Mutating a nanobody against the sulfurtransferase TusA

The target is TusA from Gammaproteobacteria: MTTHTLDARRLLCPMPVIKLQNLVKNCQSGDRIEITCTDPGTQQDIPMWCKIFKHEVSIVSENNSEWLFVIIVN

The starting binder is a nanobody (VHH), numbered sequentially along its chain: EVQLQASGGGLVQPGGSLRLSCAASGINFRSHSVSWYRQAPGKQREVVATIFASGSIVYQDSVEGRFTISRDMAKNTVYLQMNSLKPEDTAVYFCNALLVKGLPTDYWGQGTQVTVSS

A model of the two together, with the target as the first chain:
């Protein structure tokens, strides 16, 4: 299990999802991704993308218009 | 009752174009993400393109620049315009609608065959 960090602050949707998709290509099942976002649209799009690809996802923190998502790769 | 109707498949030559349609009843695409999947013989089903309820769009690398997903909210229909088709695009194409909130319940349309061959 490896933890990956992705800074997607100041990016507008769909860009955070695109970057997440590209990162996941280099991940193995069970890897952890921590992605930080500032576009409020990511609260809908990141979890939805995770559902489509069967990844686990949670919002770990929500602070000063920054959202941290933790994703466990399927 | 929720129904998704996928259509528009066919036989085309390499470099050709097709437009797939996924018409829905019983759901409103405003509250669902819609994805096109494909499955070639002997391969696993894969996501090709997604349009989120928000309107954001994401493509698989192998089709980006060639395929365009769009939706018509008035007709409650999602389209996949496929240009510059290659033999490797040959597959059964399925549409899938996934609810934004609530249980992870999704709906599948019947497949439509796309064959790219000379």
């Amino acid at each position: 299990m490896t933890t990956h960090t992705l800074d997607a602050r100041r990016l507008l949707c769909p860009m955070p999802v695109i970057k997440l998709q590209n990162l996941v290509k280099n991940c193995q099942s069970g890897d952890r991704i921590e992605i930080t976002c500032t576009d409020p649209g990511t609260q809908q799009d990141i979890p939805m993308w995770c559902k489509i690809f069967k990844h686990e996802v949670s919002i770990v923190s929500e602070n000063n218009s920054e959202w941290l998502f933790v994703i466990i790769v399927n | 009752e929720v129904q998704l109707q996928a259509s528009g498949g066919g036989l085309v030559q390499p470099g050709g174009s097709l437009r797939l349609s996924c018409a829905a009843s019983g759901i409103n695409f405003r509250s669902h993400s819609v994805s096109w999947y494909r499955q070639a013989p002997g391969k696993q089903r894969e996501v090709v393109a997604t349009i989120f309820a928000s309107g954001s769009i994401v493509y698989q690398d192998s089709v980006e620049g060639r395929f365009t997903i769009s939706r018509d909210m008035a007709k409650n229909t999602v389209y996949l315009q496929m240009n510059s088709l290659k033999p490797e695009d040959t597959a059964v194409y399925f549409c899938n609608a996934l609810l934004v909130k609530g249980l992870p319940t999704d709906y599948w349309g019947q497949g439509t065959q796309v064959t790219v061959s000379s």

The site is mostly helical. One stretch of the target supplies Val17, Ile18, Gln21, Asn22 and Lys25, beside the loop residues Cys13 and Pro14. Another runs from Gln44 and Asp45 through Pro47, Met48 and Trp49 to Lys51, Ile52 and Phe53. The nanobody meets this surface with all three CDR loops and two framework residues: Val47 rests on target Phe53, and Asp61 forms a salt bridge with target Lys25.

All structures here, and all verdicts on whether binding rises, falls or stays level, are computed rather than measured. Each variant is compared with the parent sequence, meaning the best design so far.

The first variant puts proline in place of Val58, a CDR2 residue that packs against target Val17. Predicted binding deteriorates sharply, and no reliable pose emerges. Proline lacks a backbone NH and restricts the chain, so it may distort this part of CDR2.

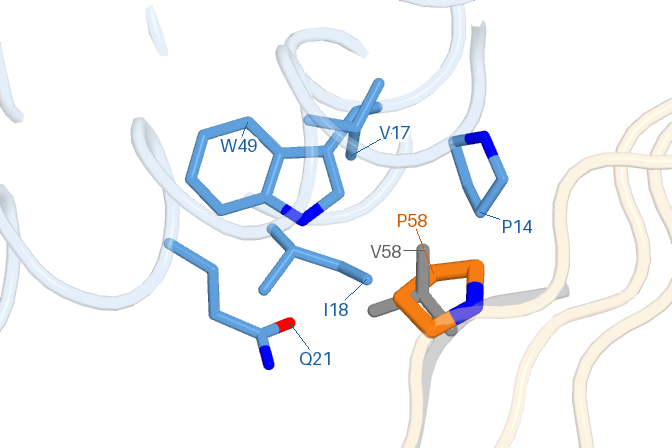
Proline at 58, overlaid on the parent's pose near target Pro14, Val17, Ile18, Gln21 and Trp49, with the old side chain gray, the new one orange and target residues blue. The close-ups each come from a single predicted structure, whose polar contacts are dashed; the text follows the consensus of the predictions, so the two can differ.

Next comes glycine in place of Ser31, a CDR1 residue with no steady hold on the target. Once it is introduced, the modelled interaction weakens greatly and the binder's position becomes uncertain. Contacts do not explain this, though glycine's flexibility might unsettle the loop.

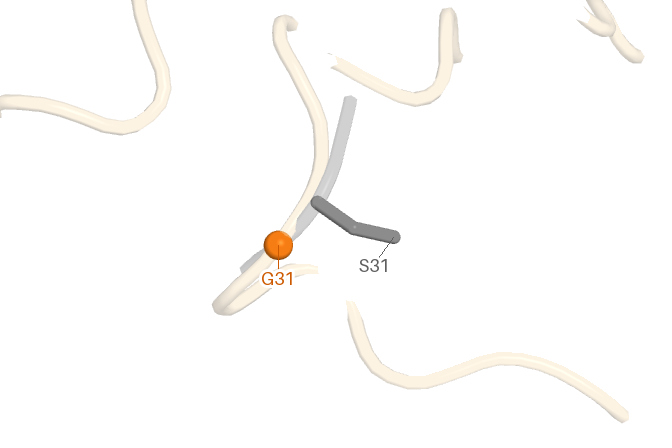
Glycine at 31, with no target residue close enough to draw.

One variant combines glutamate in place of Ser35, alanine in place of Ser56, serine in place of Tyr59 and tryptophan in place of Leu99. Ser56 touches target Pro14 and hydrogen bonds to Asp45, while the backbone of Tyr59 bonds to Gln21. Ser35 grazes target Ile52, and Leu99 grazes Met48 and Lys51. Our model suggests that the set severely hinders recognition, leaving no dependable pose. Alanine cannot keep the hydroxyl bond to Asp45, and glutamate brings charge toward a nonpolar residue, but no single mutation can be blamed.

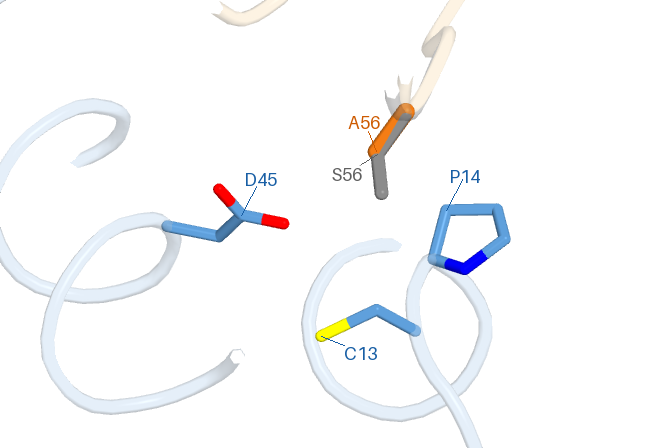
Alanine at 56, overlaid on the parent's pose near target Cys13, Pro14 and Asp45.

In CDR1, tyrosine in place of Ser33 is paired with tryptophan in place of Ser35. The serines lie against target Met48 and, lightly, Ile52. These mutations heavily compromise predicted affinity, and the complex has no well-defined arrangement. Aromatic rings often suit nonpolar surfaces, but there may be no room for them here.

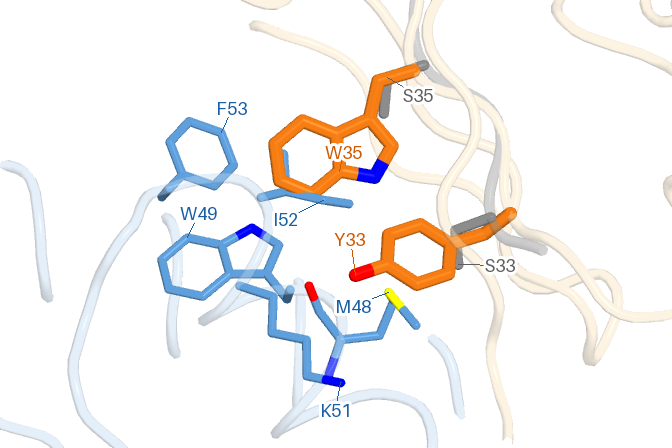
Tyrosine at 33 and tryptophan at 35, overlaid on the parent's pose near target Met48, Trp49, Lys51, Ile52 and Phe53.

Glutamine in place of Ser33 changes the residue facing target Met48 on its own. Computed binding falls far below the parent's, again without a trustworthy pose. The space beside Met48 probably cannot take a longer side chain.

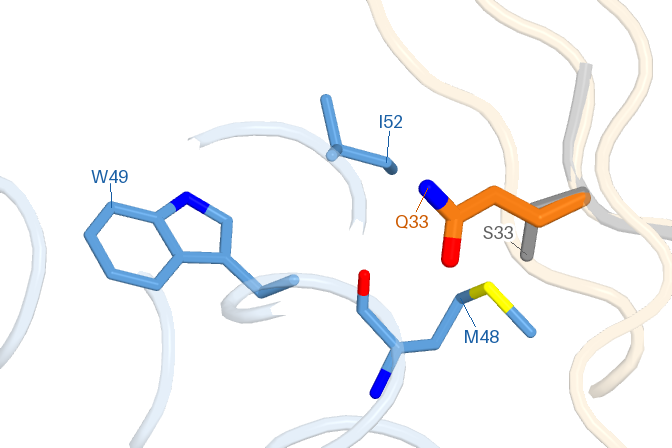
Glutamine at 33, overlaid on the parent's pose near target Met48, Trp49 and Ile52.

In CDR3, Leu98 packs against target Met48, Lys51 and Ile52. Once isoleucine is introduced in its place, the predicted interaction strengthens, and this variant becomes the parent sequence. Ile98 keeps Met48 and Lys51 but gives up Ile52, so added contact is not the explanation. Branching nearer the backbone may fit the surface better or steady the start of the loop.

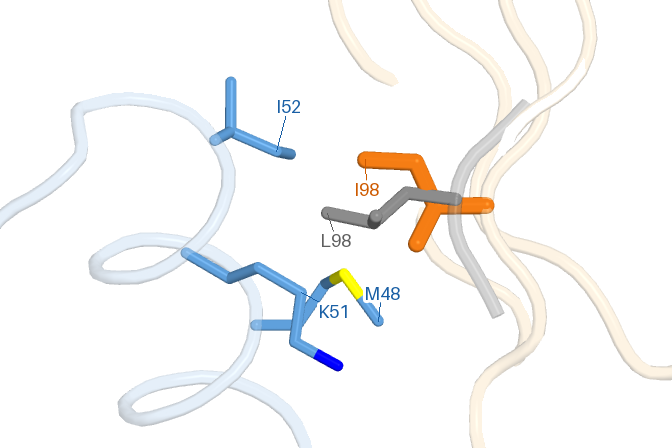
Isoleucine at 98 beside target Met48, Lys51 and Ile52.

The next mutation is threonine in place of Ser54, which hydrogen bonds from CDR2 to target Asp45. Our model suggests that it enhances recognition, and it is carried forward. Thr54 retains the bond and also packs against Gln44 and Asp45. The extra methyl group seems to add contact while leaving the hydroxyl available to the carboxylate.

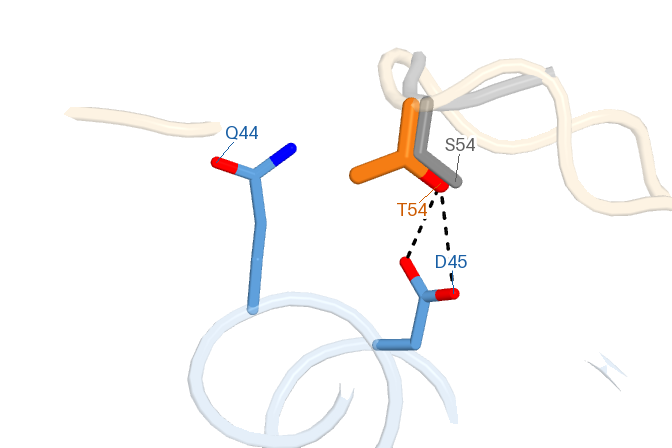
Threonine at 54 beside target Gln44 and Asp45.

Leucine is then tried in place of Phe52, whose ring lies against target Asp45, Met48 and Trp49. The mutation costs a great deal of predicted affinity. Leu52 still reaches Asp45 and Met48 but loses Trp49, and binder Val58 also loses its contact with target Val17. Being hydrophobic is apparently not enough: the ring's size and flat shape may be needed to reach Trp49 and seat CDR2.

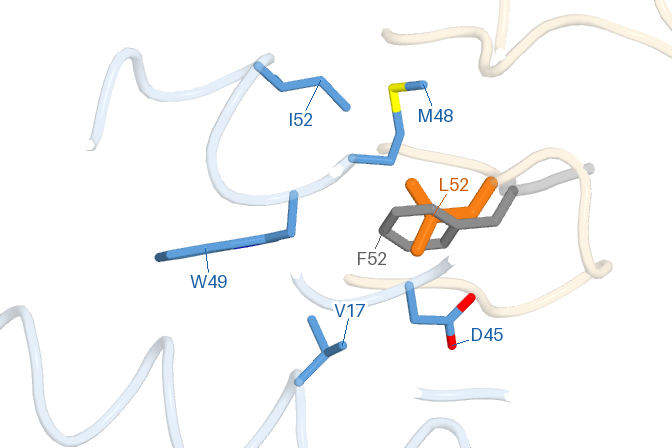
Leucine at 52 among target Val17, Asp45, Met48, Trp49 and Ile52.

Another CDR2 variant has lysine in place of Ile57, which only brushes target Pro14. Predicted binding holds about steady, and the parent sequence is unchanged. Lys57 brushes Pro14 just as lightly. The side chain probably faces solvent, where a new charge matters little.

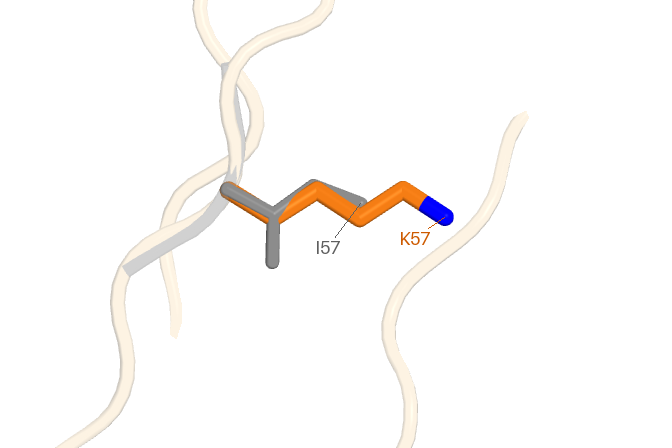
Lysine at 57, with no target residue close enough to draw.

The following variant has leucine in place of Phe52, asparagine in place of both Ser56 and Leu99, and glycine in place of Pro104. In the parent, Phe52 meets target Asp45, Met48 and Trp49, Ser56 meets Pro14 and Asp45, Leu99 skims Met48 and Lys51, and Pro104 rests on Lys51. Once these are introduced, the modelled interaction weakens markedly. Asn56 keeps serine's contacts and adds Cys13, but Leu52 again misses Trp49, and neither Asn99 nor Gly104 holds Lys51. Leucine at 52 was very costly alone and could account for the result.

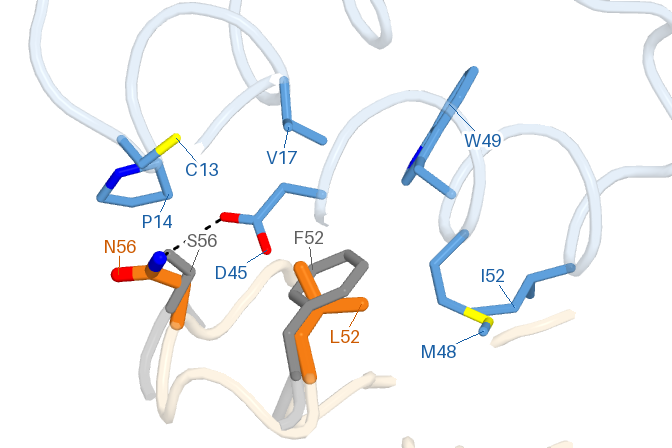
Leucine at 52 and asparagine at 56 near target Cys13, Pro14, Asp45, Met48 and Trp49.

Another combination puts arginine in place of Ser56, leucine in place of Ile57, tryptophan in place of Tyr59 and proline in place of Leu99. Ser56 and the Tyr59 backbone bond to target Asp45 and Gln21 respectively, while Ile57 skims Pro14 and Leu99 skims Met48 and Lys51. Our model suggests that the combination strongly hinders recognition.

Yet the new contacts look attractive. Arg56 trades Pro14 for Cys13, forms a salt bridge with Asp45 and hydrogen bonds to Gln44. Leu57 and Trp59 preserve the old contacts, and Pro99 makes a backbone bond to Lys51. Binder Ile98 reaches target Ile52, and binder Asp106 pairs with target Lys54. Against this, Thr54 stops packing on Asp45 and Val100 leaves Gln44. The contacts do not settle the cause, but they show that extra salt bridges need not improve a prediction.

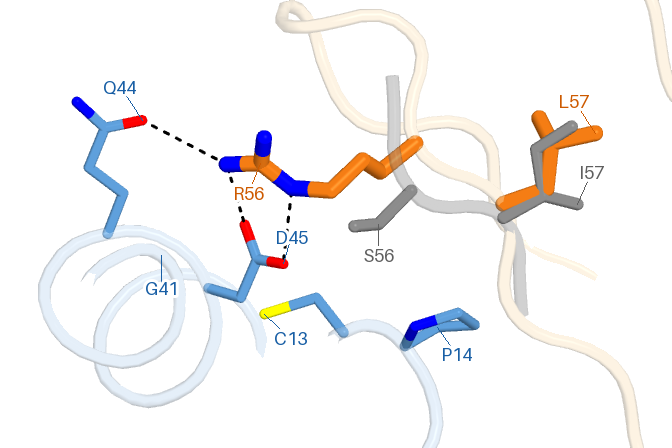
Arginine at 56 and leucine at 57 near target Cys13, Pro14, Gly41, Gln44 and Asp45.

In CDR3, glutamate in place of Leu99 comes with alanine in place of Val100. Leu99 lightly touches target Met48 and Lys51, and Val100 packs against Gln44. The mutations boost predicted affinity, and both join the parent sequence. Each new residue merely grazes Met48, so direct contacts do not explain the gain. Shedding exposed hydrophobic bulk may help the loop settle, though neither change is tested alone.

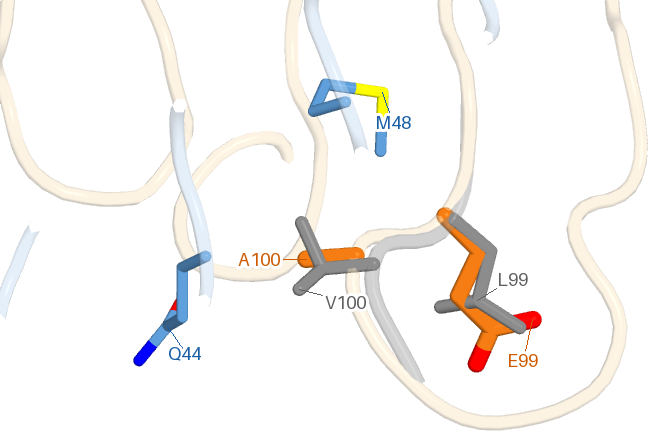
Glutamate at 99 and alanine at 100 near target Gln44 and Met48.

The next variant carries lysine in place of Ile57, isoleucine in place of Val58, methionine in place of Leu103 and glutamate in place of Pro104. Ile57 brushes target Pro14, Val58 packs against Val17, Leu103 has no steady partner, and Pro104 lies on Lys51. Computed binding improves, and all four are carried forward.

Ile58, one carbon larger than valine, covers Ile18 as well as Val17. Met103 settles against Pro47, Met48 and Lys51 and makes a backbone hydrogen bond to Lys51, while Glu104 has no steady contact. Replacing the proline may let CDR3 rearrange so that the flexible methionine lies along the helix. Lys57 still only brushes Pro14 and was neutral alone, so the gain probably lies among the other three.

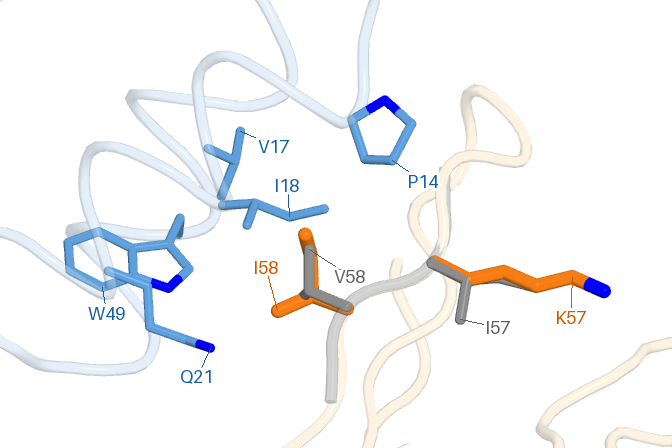
Isoleucine at 58 and lysine at 57 near target Pro14, Val17, Ile18, Gln21 and Trp49.

Leucine in place of Phe29 is then paired with isoleucine in place of Lys57. Phe29, in CDR1, makes no steady target contact, and Lys57 skims target Pro14. Once they are introduced, the predicted interaction persists essentially unaltered, and the parent sequence stays. The contacts are also unchanged, which supports the view that position 57 is peripheral.

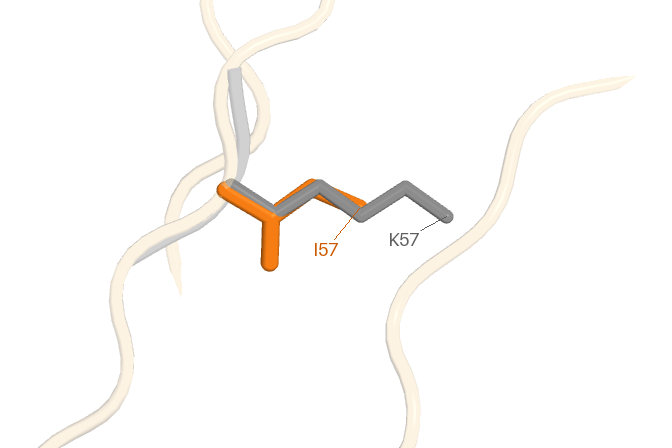
Isoleucine at 57, with no target residue close enough to draw.

Arginine is tried in place of Ser33, the CDR1 residue against target Met48. Our model suggests that it badly hinders recognition, with no convincing pose. Like glutamine, arginine is probably too long for the space, and it would bring a charge to a largely nonpolar patch.

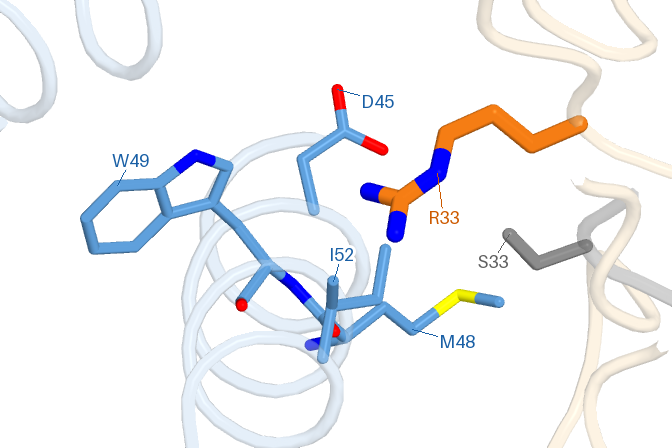
Arginine at 33 near target Asp45, Met48, Trp49 and Ile52.

In CDR2, tryptophan in place of Phe52 accompanies lysine in place of Thr54. Phe52 packs against target Asp45, Met48 and Trp49, while Thr54 touches Gln44 and bonds to Asp45. The mutations greatly compromise predicted affinity, and the binder cannot be placed reliably. The larger ring may overfill its space, and lysine, although opposite in charge to Asp45, may be too long to replace the hydroxyl. Either or both could be responsible.

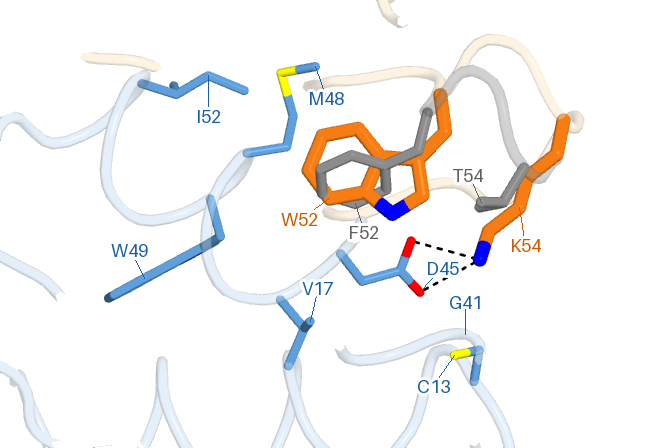
Tryptophan at 52 and lysine at 54 near target Val17, Asp45, Met48, Trp49 and Ile52.

A further variant has glycine in place of Ser33, lysine in place of Ser56, alanine in place of Tyr59 and proline in place of Ala100. Ser33 and, faintly, Ala100 touch target Met48, Ser56 meets Pro14 and Asp45, and the Tyr59 backbone bonds to Gln21. Predicted binding deteriorates steeply, leaving the pose unresolved. Losing the hydroxyl at 56 or altering loop flexibility could contribute, but the effects cannot be separated.

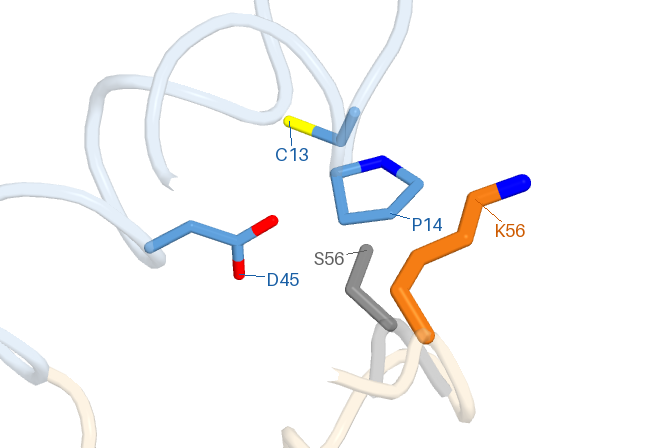
Lysine at 56 near target Cys13, Pro14 and Asp45.

The best design overall has this sequence: EVQLQASGGGLVQPGGSLRLSCAASGINFRSHSVSWYRQAPGKQREVVATIFATGSKIYQDSVEGRFTISRDMAKNTVYLQMNSLKPEDTAVYFCNAIEAKGMETDYWGQGTQVTVSS

It differs from the start at Thr54, Lys57, Ile58, Ile98, Glu99, Ala100, Met103 and Glu104. Its predicted binding is far better, and its interface is modelled with confidence.

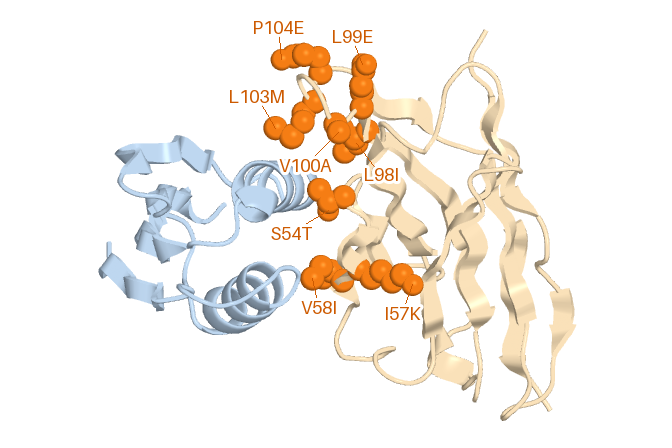
The whole final complex, with the target pale blue, the binder pale orange and the side chains that differ from the start as orange spheres.

The predictions favor a binder that surrounds target Met48 with closely fitting side chains: a small serine at 33, phenylalanine at 52 reaching to Trp49, and isoleucine at 98. The best design adds methionine at 103 along target Pro47, Met48 and Lys51, isoleucine at 58 over Val17 and Ile18, and Val47 against Ile52 and Phe53. Target Asp45 appears best served by short hydroxyl side chains, threonine at 54 and serine at 56, although replacements at 56 were only tried in combinations. The backbone bond from Tyr59 to target Gln21 and the salt bridge from Asp61 to target Lys25 complete the interface.

Position 57 accepts either lysine or isoleucine, and 99 and 100 need not be large and hydrophobic. The predictions disfavor longer side chains at 33, leucine at 52, proline at 58 and glycine at 31, and no variant offering arginine or lysine to Asp45 fares well. Overall, they favor modest refinements of shape around the existing contacts.